Client: The target is the flagellar secretion chaperone FliS from Serpentinimonas.

Target sequence: MIPPANRSARAYASVALDSRADGSGPHEVVMLLFEGLLERITLGRLAIEQRDVNNKIRHLDRALQILGEGLRTHLDTKAGGELALQLDGLYAYCSVRLLHANAHSDTAALDEVHGLIKQVADAWRETRP

Starting binder: MSEKERRRREAREEFLDWAIDNAMIFLAAIRGFSEEEKEAEAKRFLEFLRRRWRRIQEEVEREQ

A model of the two together, with the target as the first chain:
């Protein structure tokens, strides 16, 4: 289950923006994208529960934008090897699921994407250059 | 939720949305940079975000 938006958003924002700069700078910028994506999925799910079609569309369209323009575009599938190809495939799958959730108000698809992205974000946080 | 707490939440949400737009533009802009250049530019970008967030927090706390 997706945690409450206000608690999770605060935790992610605090970690990304208030952390000491003792790691790779580009790594931290990508963490911000993961946090933003997870937040938008959470807000989209809440909008579906509230039958708020306008906010559902707004939040899920933003999630799709972050996933495609931010995360997939950042992948180096030529130099990143099999891991980069697997991530690209996962991100493509998540995009299809987000489109389905937007079209059909499918909260199960949102829960699936949130879980998958959370796992990737957690692994990313732990694999510092 | 108090009015001040609601204002803090709104400010954070607006800042994060703005920061994500800028992060996506930033990552695209540095794609061709060397790894050393990417590191240097990313640290400057993150410091810029931190400074802006602090100013927004200070402004919200001064509001009555």
């Amino acid at each position: 289950m997706i945690p409450p938006a206000n608690r999770s958003a605060r935790a992610y924002a605090s970690v990304a923006l208030d952390s000491r700069a003792d790691g790779s700078g580009p790594h931290e910028v990508v963490m911000l994208l993961f946090e933003g994506l997870l937040e938008r999925i959470t807000l989209g799910r809440l909008a579906i529960e509230q039958r708020d079609v306008n906010n559902k569309i707004r939040h899920l369209d933003r999630a799709l934008q972050i996933l495609g323009e931010g995360l997939r575009t950042h992948l180096d599938t030529k130099a990143g090897g099999e891991l980069a190809l697997q991530l690209d495939g996962l991100y493509a799958y998540c995009s299809v699921r987000l489109l389905h959730a937007n079209a059909h108000s499918d909260t199960a698809a949102l829960d699936e994407v949130h879980g998958l992205i959370k796992q990737v974000a957690d692994a990313w946080r732990e694999t510092r250059p | 939720m108090s009015e001040k707490e609601r204002r803090r939440r709104e400010a954070r949400e607006e800042f994060l949305d703005w920061a994500i737009d800028n992060a996506m533009i930033f990552l695209a802009a540095i794609r061709g940079f060397s790894e050393e250049e990417k590191e240097a530019e990313a640290k400057r970008f993150l410091e810029f975000l931190r400074r802006r967030w602090r100013r927004i927090q200070e402004e919200v706390e001064r509001e009555q």

Consultant: Every structure and binding outcome here is computed, and none is measured.

Client: What is the expected outcome of editing the binder's aspartate 17 to tyrosine, phenylalanine 26 to methionine, leucine 49 to tyrosine and arginine 50 to glutamine?

Consultant: Probably greatly diminished binding. In the starting binder, Asp17 on the first helix forms salt bridges with target Arg40 and Arg62, which neutral tyrosine cannot keep. Phe26 also meets target Val29, and Arg50 meets target Leu17. Losing the charge pairs is a plausible cause, but the mutant has no reliable pose and no edit is isolated.

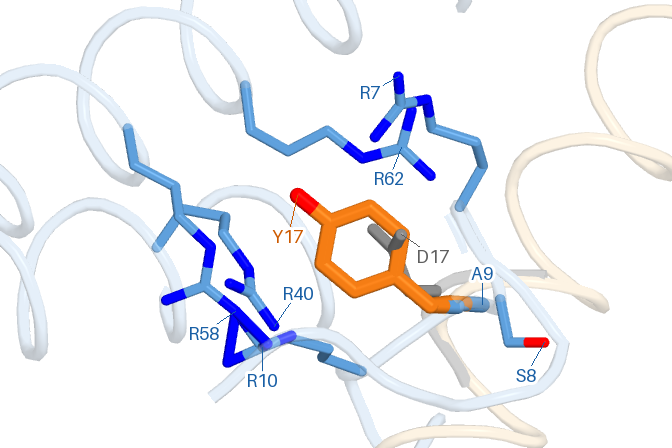
Aspartate 17 to tyrosine, with the old side chain gray, the new one orange and target residues, including Arg40 and Arg62, blue. The close-ups each come from a single predicted structure, whose polar contacts are dashed; only those that persist from model to model count as bonds in the text.

Client: What's the likely effect of glutamate 39 to glycine?

Consultant: Likely a large loss in binding. Glu39, on the binder's second helix, hydrogen-bonds to target Ser24 and the backbone of Gly25. Glycine has no side chain to make those bonds and tends to loosen helices, and either could explain why no dependable complex emerges.

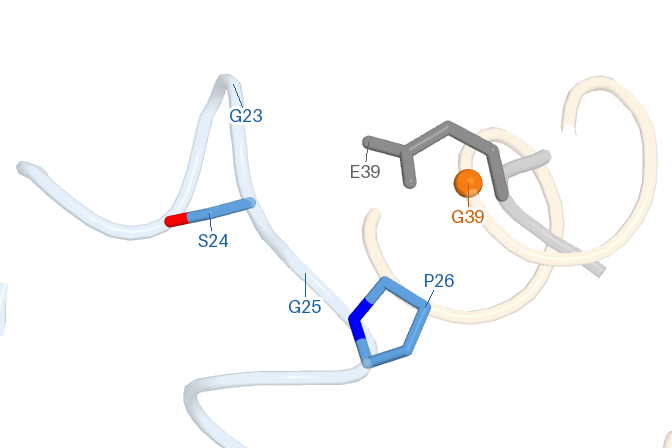
Glutamate 39 to glycine, beside target Ser24 and Gly25.

Client: Do alanine 23 to leucine, methionine 24 to isoleucine, arginine 50 to leucine and tryptophan 53 to proline leave binding intact?

Consultant: No, they are predicted to impair it severely. Binder Met24 lies across target Leu33, Gln65, Glu69 and Gly70, while Arg50 and Trp53 rest against target Leu17. The mutant cannot be placed with confidence. Proline may break the second helix, or the branched side chains at 23 and 24 may fit poorly.

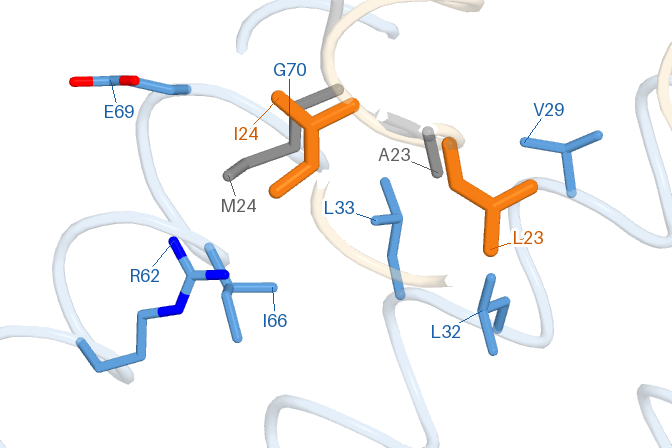
Methionine 24 to isoleucine and alanine 23 to leucine, overlaid on the earlier pose near target Leu33 and Glu69.

Client: Where does the mutant with arginine 9 to leucine, glutamate 13 to glutamine, phenylalanine 15 to histidine and isoleucine 20 to valine stand relative to the running best?

Consultant: Ahead in predicted binding, so all four edits carry forward. The smaller Val20 keeps the nonpolar contact with target Ile66, while His15 gives up phenylalanine's contact with target Leu17. The binder shifts: its Arg12 gains a salt bridge to target Glu39, its Leu16 settles against target Glu35 and Glu39, and its Met24 leaves target Gln65. The new seating may explain the gain, though no single edit can take credit.

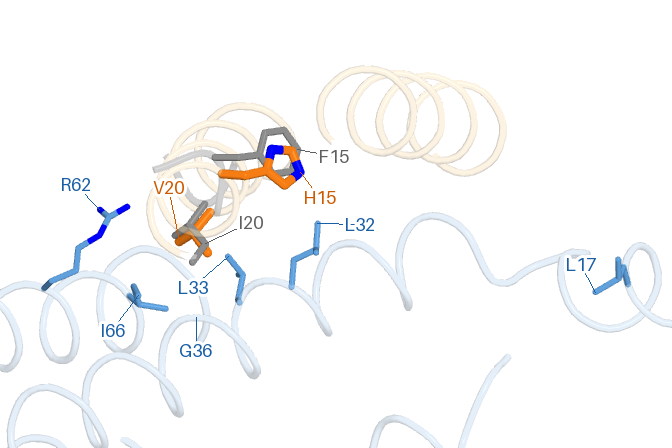
Isoleucine 20 to valine and phenylalanine 15 to histidine, with target Ile66 and Leu17.

Client: Tell me whether the mutant with valine 20 to lysine, phenylalanine 26 to leucine, leucine 27 to glutamate and glutamate 39 to glutamine gains or loses affinity.

Consultant: It loses a great deal of predicted affinity, and its pose is uncertain. In the running best, Val20 touches target Ile66, and Leu27 sits among target Val29, Leu33 and His74. Burying charges on this largely nonpolar surface is probably costly, although the other edits may contribute.

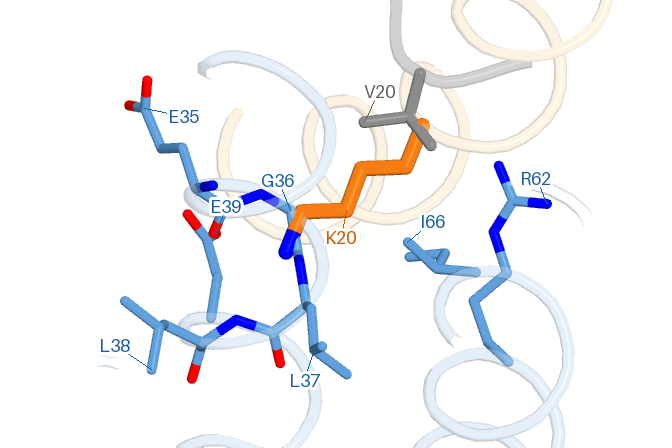
Valine 20 to lysine, overlaid on the earlier pose near target Gly36 and Ile66.

Client: What is the expected outcome of aspartate 17 to glutamate, glutamate 39 to serine, alanine 42 to phenylalanine and leucine 49 to threonine?

Consultant: Probably diminished binding. Binder Glu17 keeps the salt bridge to target Arg40 but loses Arg62, and Ser39 lacks the hydrogen bond to target Gly25. Phe42 still meets target Gly25 and Pro26, as alanine does, and adds Val15 and Val29. The pose shifts, perhaps to accommodate the ring, and the added contacts apparently fail to repay the lost polar ones.

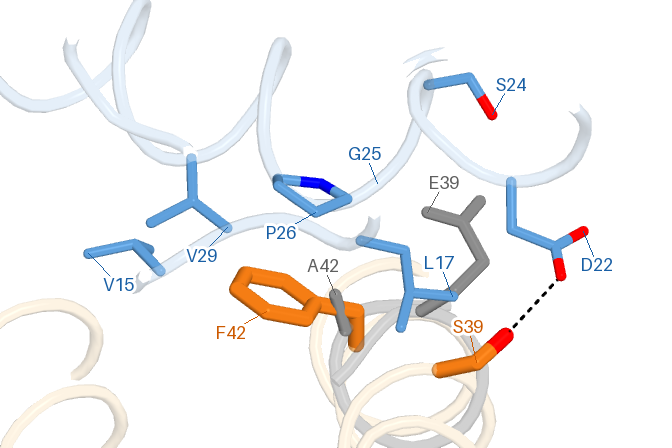
Alanine 42 to phenylalanine and glutamate 39 to serine, with target Leu17, Gly25 and Pro26.

Client: What's the likely effect of glutamate 59 to glutamine?

Consultant: Likely no real change, so the running best stays. This position, late in the second helix, makes no lasting contact with the target whether charged or neutral.

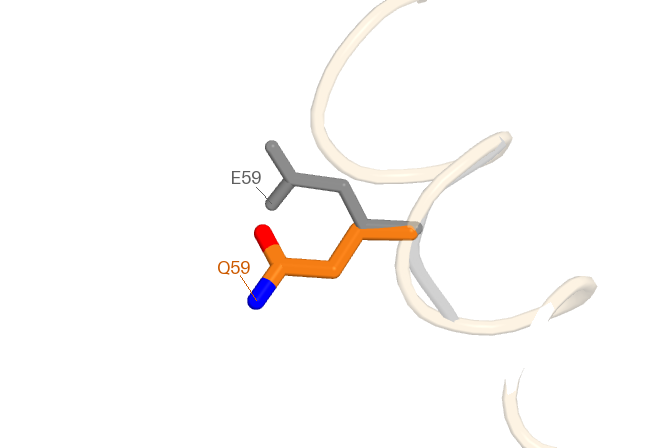
Glutamate 59 to glutamine, with the old binder overlaid on the new pose and no target residue close enough to draw.

Client: Do isoleucine 30 to threonine, glutamate 39 to aspartate, glutamate 47 to arginine and arginine 50 to serine leave binding intact?

Consultant: Yes, and they are predicted to improve it, making this the running best. The shorter Asp39 keeps the hydrogen bond to the backbone of target Gly25 and leans on Pro26 instead of Ser24. Binder Lys43 also gains contact with that glycine. Ser50 trades arginine's salt bridge with target Glu28 for contact with Leu17, while binder positions 30 and 47 stay off the interface. A closer fit around target Gly25 may help, but the edits' effects cannot be separated.

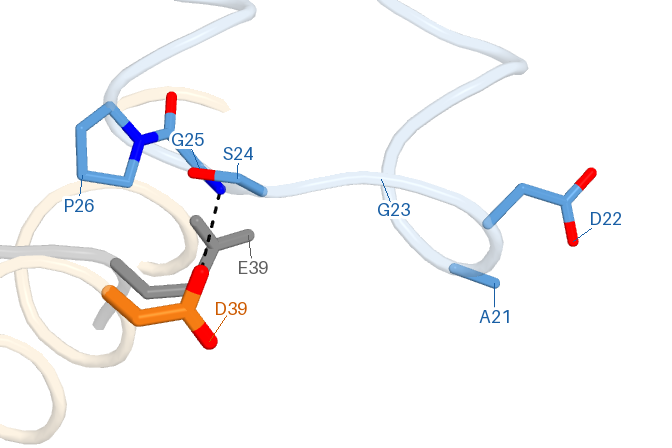
Glutamate 39 to aspartate, beside target Ser24, Gly25 and Pro26.

Client: Where does the asparagine 22 to glutamine mutant stand relative to the running best?

Consultant: Behind it in predicted binding. Neither amide at this first-helix position holds a steady contact with the target, so the contacts don't explain the loss.

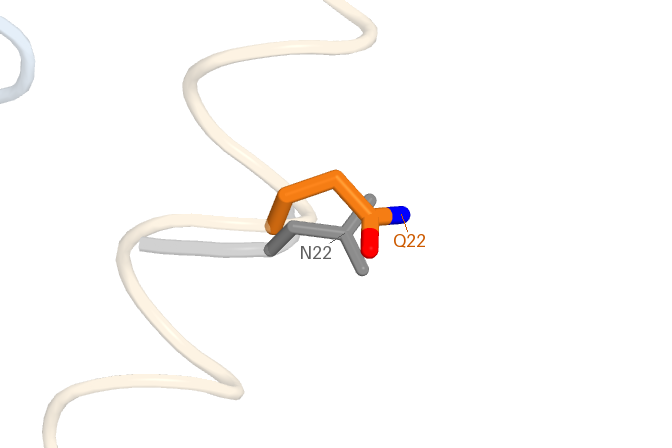
Asparagine 22 to glutamine, with no target residue near enough to show.

Client: Tell me whether the phenylalanine 45 to leucine mutant gains or loses affinity.

Consultant: It gains a great deal of predicted affinity, and the edit is kept. Phe45 on the second helix presses against target Val29 and Leu32, whereas leucine only grazes Val29. Binder Leu27 also loses its contact with that valine. Thinner contacts don't explain the gain, though a smaller nonpolar side chain might let the helices settle with less strain.

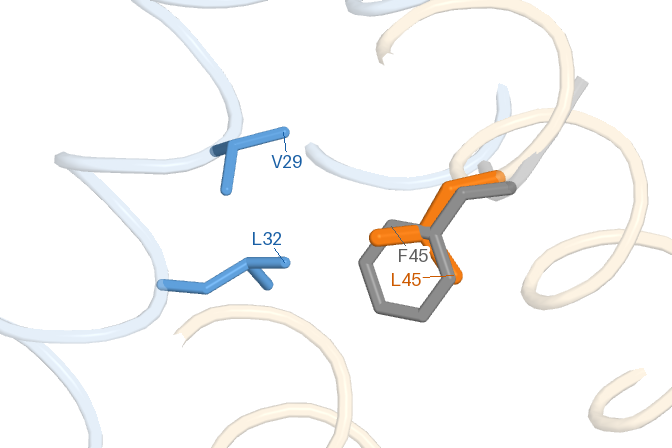
Phenylalanine 45 to leucine, with target Val29 and Leu32.

Client: What is the expected outcome of arginine 12 to tyrosine, histidine 15 to glutamine, leucine 27 to tyrosine and tryptophan 53 to proline?

Consultant: Probably greatly diminished binding. Binder Tyr27 keeps leucine's contact with target His74 and adds Val29, Val30 and Leu33, while the other edited positions have little or no contact before or after. The contacts alone don't account for the drop. Pro53 may distort the second helix, or Tyr27 may bury its hydroxyl unfavorably.

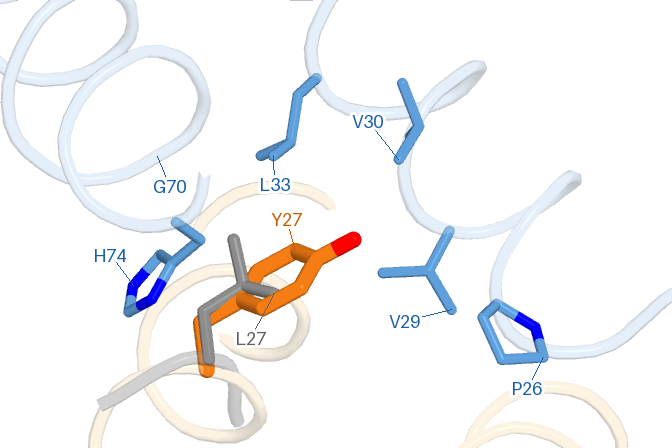
Leucine 27 to tyrosine near target Val29, Leu33 and His74, with the old binder overlaid on the new pose.

Client: What's the likely effect of leucine 9 to isoleucine, leucine 16 to arginine, alanine 23 to serine and lysine 38 to isoleucine?

Consultant: Likely a large loss in binding. Binder Leu16 lies along target Glu35, Gly36 and Glu39, whereas arginine forms a salt bridge with Glu39 and abandons the other two. Ser23 brings a polar group to alanine's spot against target Leu33, Ile38 meets target Pro26, and Ile9 stays clear. The new salt bridge may be a poor trade for nonpolar packing at 16 and 23.

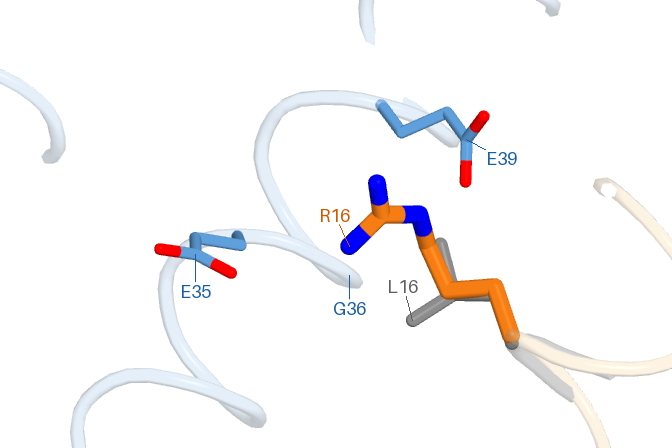
Leucine 16 to arginine near target Glu35, Gly36 and Glu39, with the old binder overlaid on the new pose.

Client: Does aspartate 21 to glutamate leave binding intact?

Consultant: Yes, predicted binding is essentially untouched. Either acid reaches from the first helix to form a salt bridge with target Arg62, suggesting that length matters little here. The running best keeps Asp21.

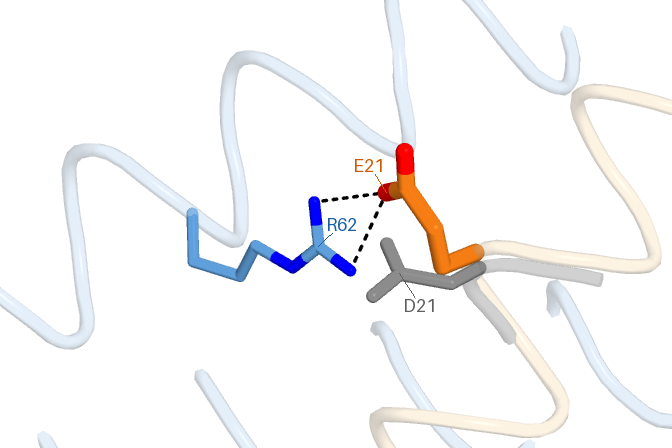
Aspartate 21 to glutamate, with target Arg62.

Client: Where does the lysine 38 to arginine mutant stand relative to the running best?

Consultant: Level with it in predicted binding, so Lys38 stays. Both side chains are long and positive, and both only brush target Pro26.

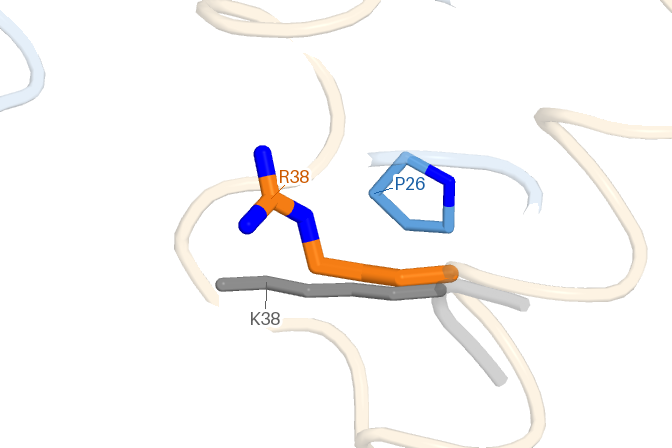
Lysine 38 to arginine, with target Pro26.

Client: Tell me whether the mutant with alanine 23 to phenylalanine, leucine 27 to proline, arginine 47 to methionine and serine 50 to proline gains or loses affinity.

Consultant: It loses predicted affinity heavily, with no trustworthy pose. In the running best, Ala23, Leu27 and Ser50 meet target Leu33, His74 and Leu17, respectively. Proline cannot donate a backbone hydrogen bond, so one in each helix may damage the fold, and Phe23 may crowd the interface.

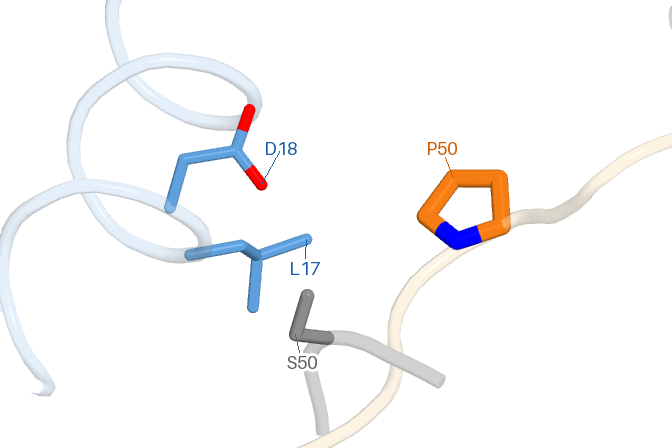
Serine 50 to proline, overlaid on the earlier pose near target Leu17 and Asp18.

Client: What is the expected outcome of arginine 54 to valine?

Consultant: Probably unchanged binding, and the edit is not kept. Neither side chain engages the target from this part of the second helix, which may be why such different chemistry is tolerated.

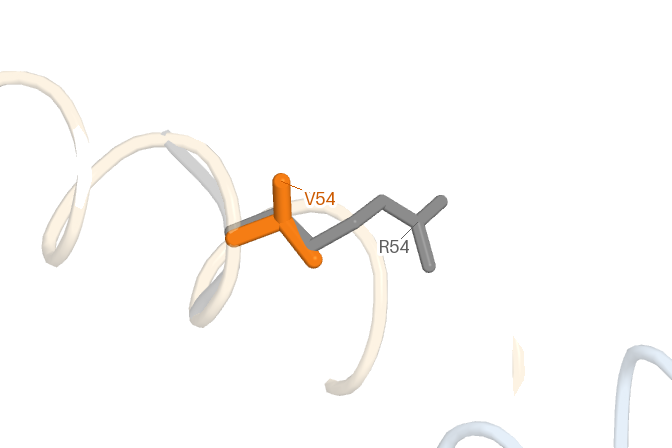
Arginine 54 to valine, with the old binder overlaid on the new pose and no target residue in drawing range.

Client: What's the likely effect of glutamine 13 to glutamate, valine 20 to alanine, arginine 31 to alanine and lysine 43 to arginine?

Consultant: Likely a large loss in binding. Binder Glu13 gains a salt bridge to target Arg40, but Ala20 only skims target Ile66, where valine sits firmly. Arg43 keeps the hydrogen bond to target Gly23 yet loses Gly25, and Ala31 in the loop drops faint contacts with target Thr73 and His74. Binder Leu16 also leaves target Glu35 and Gly36. Looser packing plausibly outweighs the new charge pair.

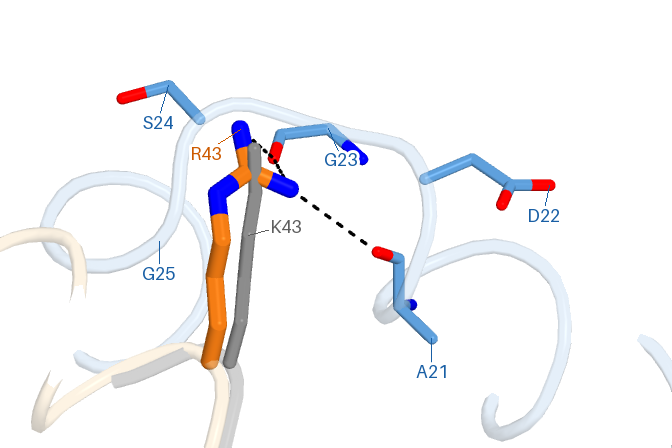
Lysine 43 to arginine, beside target Gly23 and Gly25.

Client: Which design is best overall?

Consultant: The mutant that adds phenylalanine 45 to leucine to the two retained sets of edits, at positions 9, 13, 15 and 20 and at 30, 39, 47 and 50. It is predicted to bind far better than the start, with a confidently modelled interface.

Final binder: MSEKERRRLEARQEHLDWAVDNAMIFLAATRGFSEEEKDAEAKRLLRFLSRRWRRIQEEVEREQ

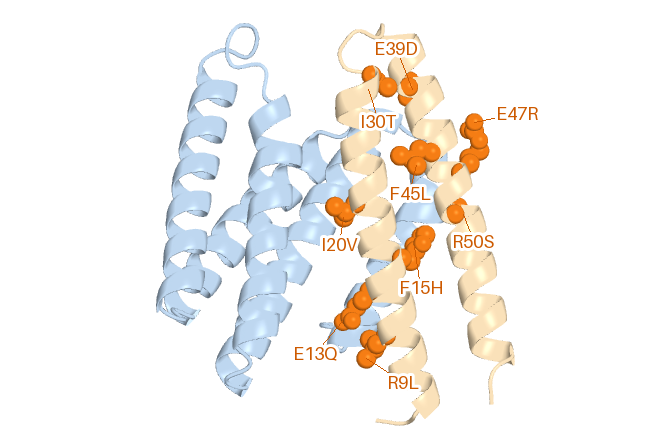
The final complex, with the target pale blue, the binder pale orange and side chains that differ from the start as orange spheres.

Client: What does this target want from a binder?

Consultant: On the first helix, the predictions favor acids facing target Arg40 and Arg62: aspartate at 17, and either aspartate or glutamate at 21. Around them they favor nonpolar side chains, with Leu16 over target Gly36, Val20 against Ile66, a small Ala23 against Leu33, Met24 across Glu69 and Gly70, Phe26 at Pro26 and Val29, and Leu27 at His74.

On the second helix, they favor Asp39 and Lys43 hydrogen-bonding to the target backbone at Gly25 and Gly23, with a compact Ala42 and a nonpolar Leu46 alongside, and Ser50 by target Leu17. Leucine over phenylalanine at 45 is the only gain traced to a single edit.

They disfavor glycine at 39 and glutamine at 22. With less certainty, since these edits come in groups, they also disfavor prolines within the helices, charges at 16, 20 or 27, and bulk at 23 or 42. An added contact or salt bridge does not by itself ensure better predicted binding.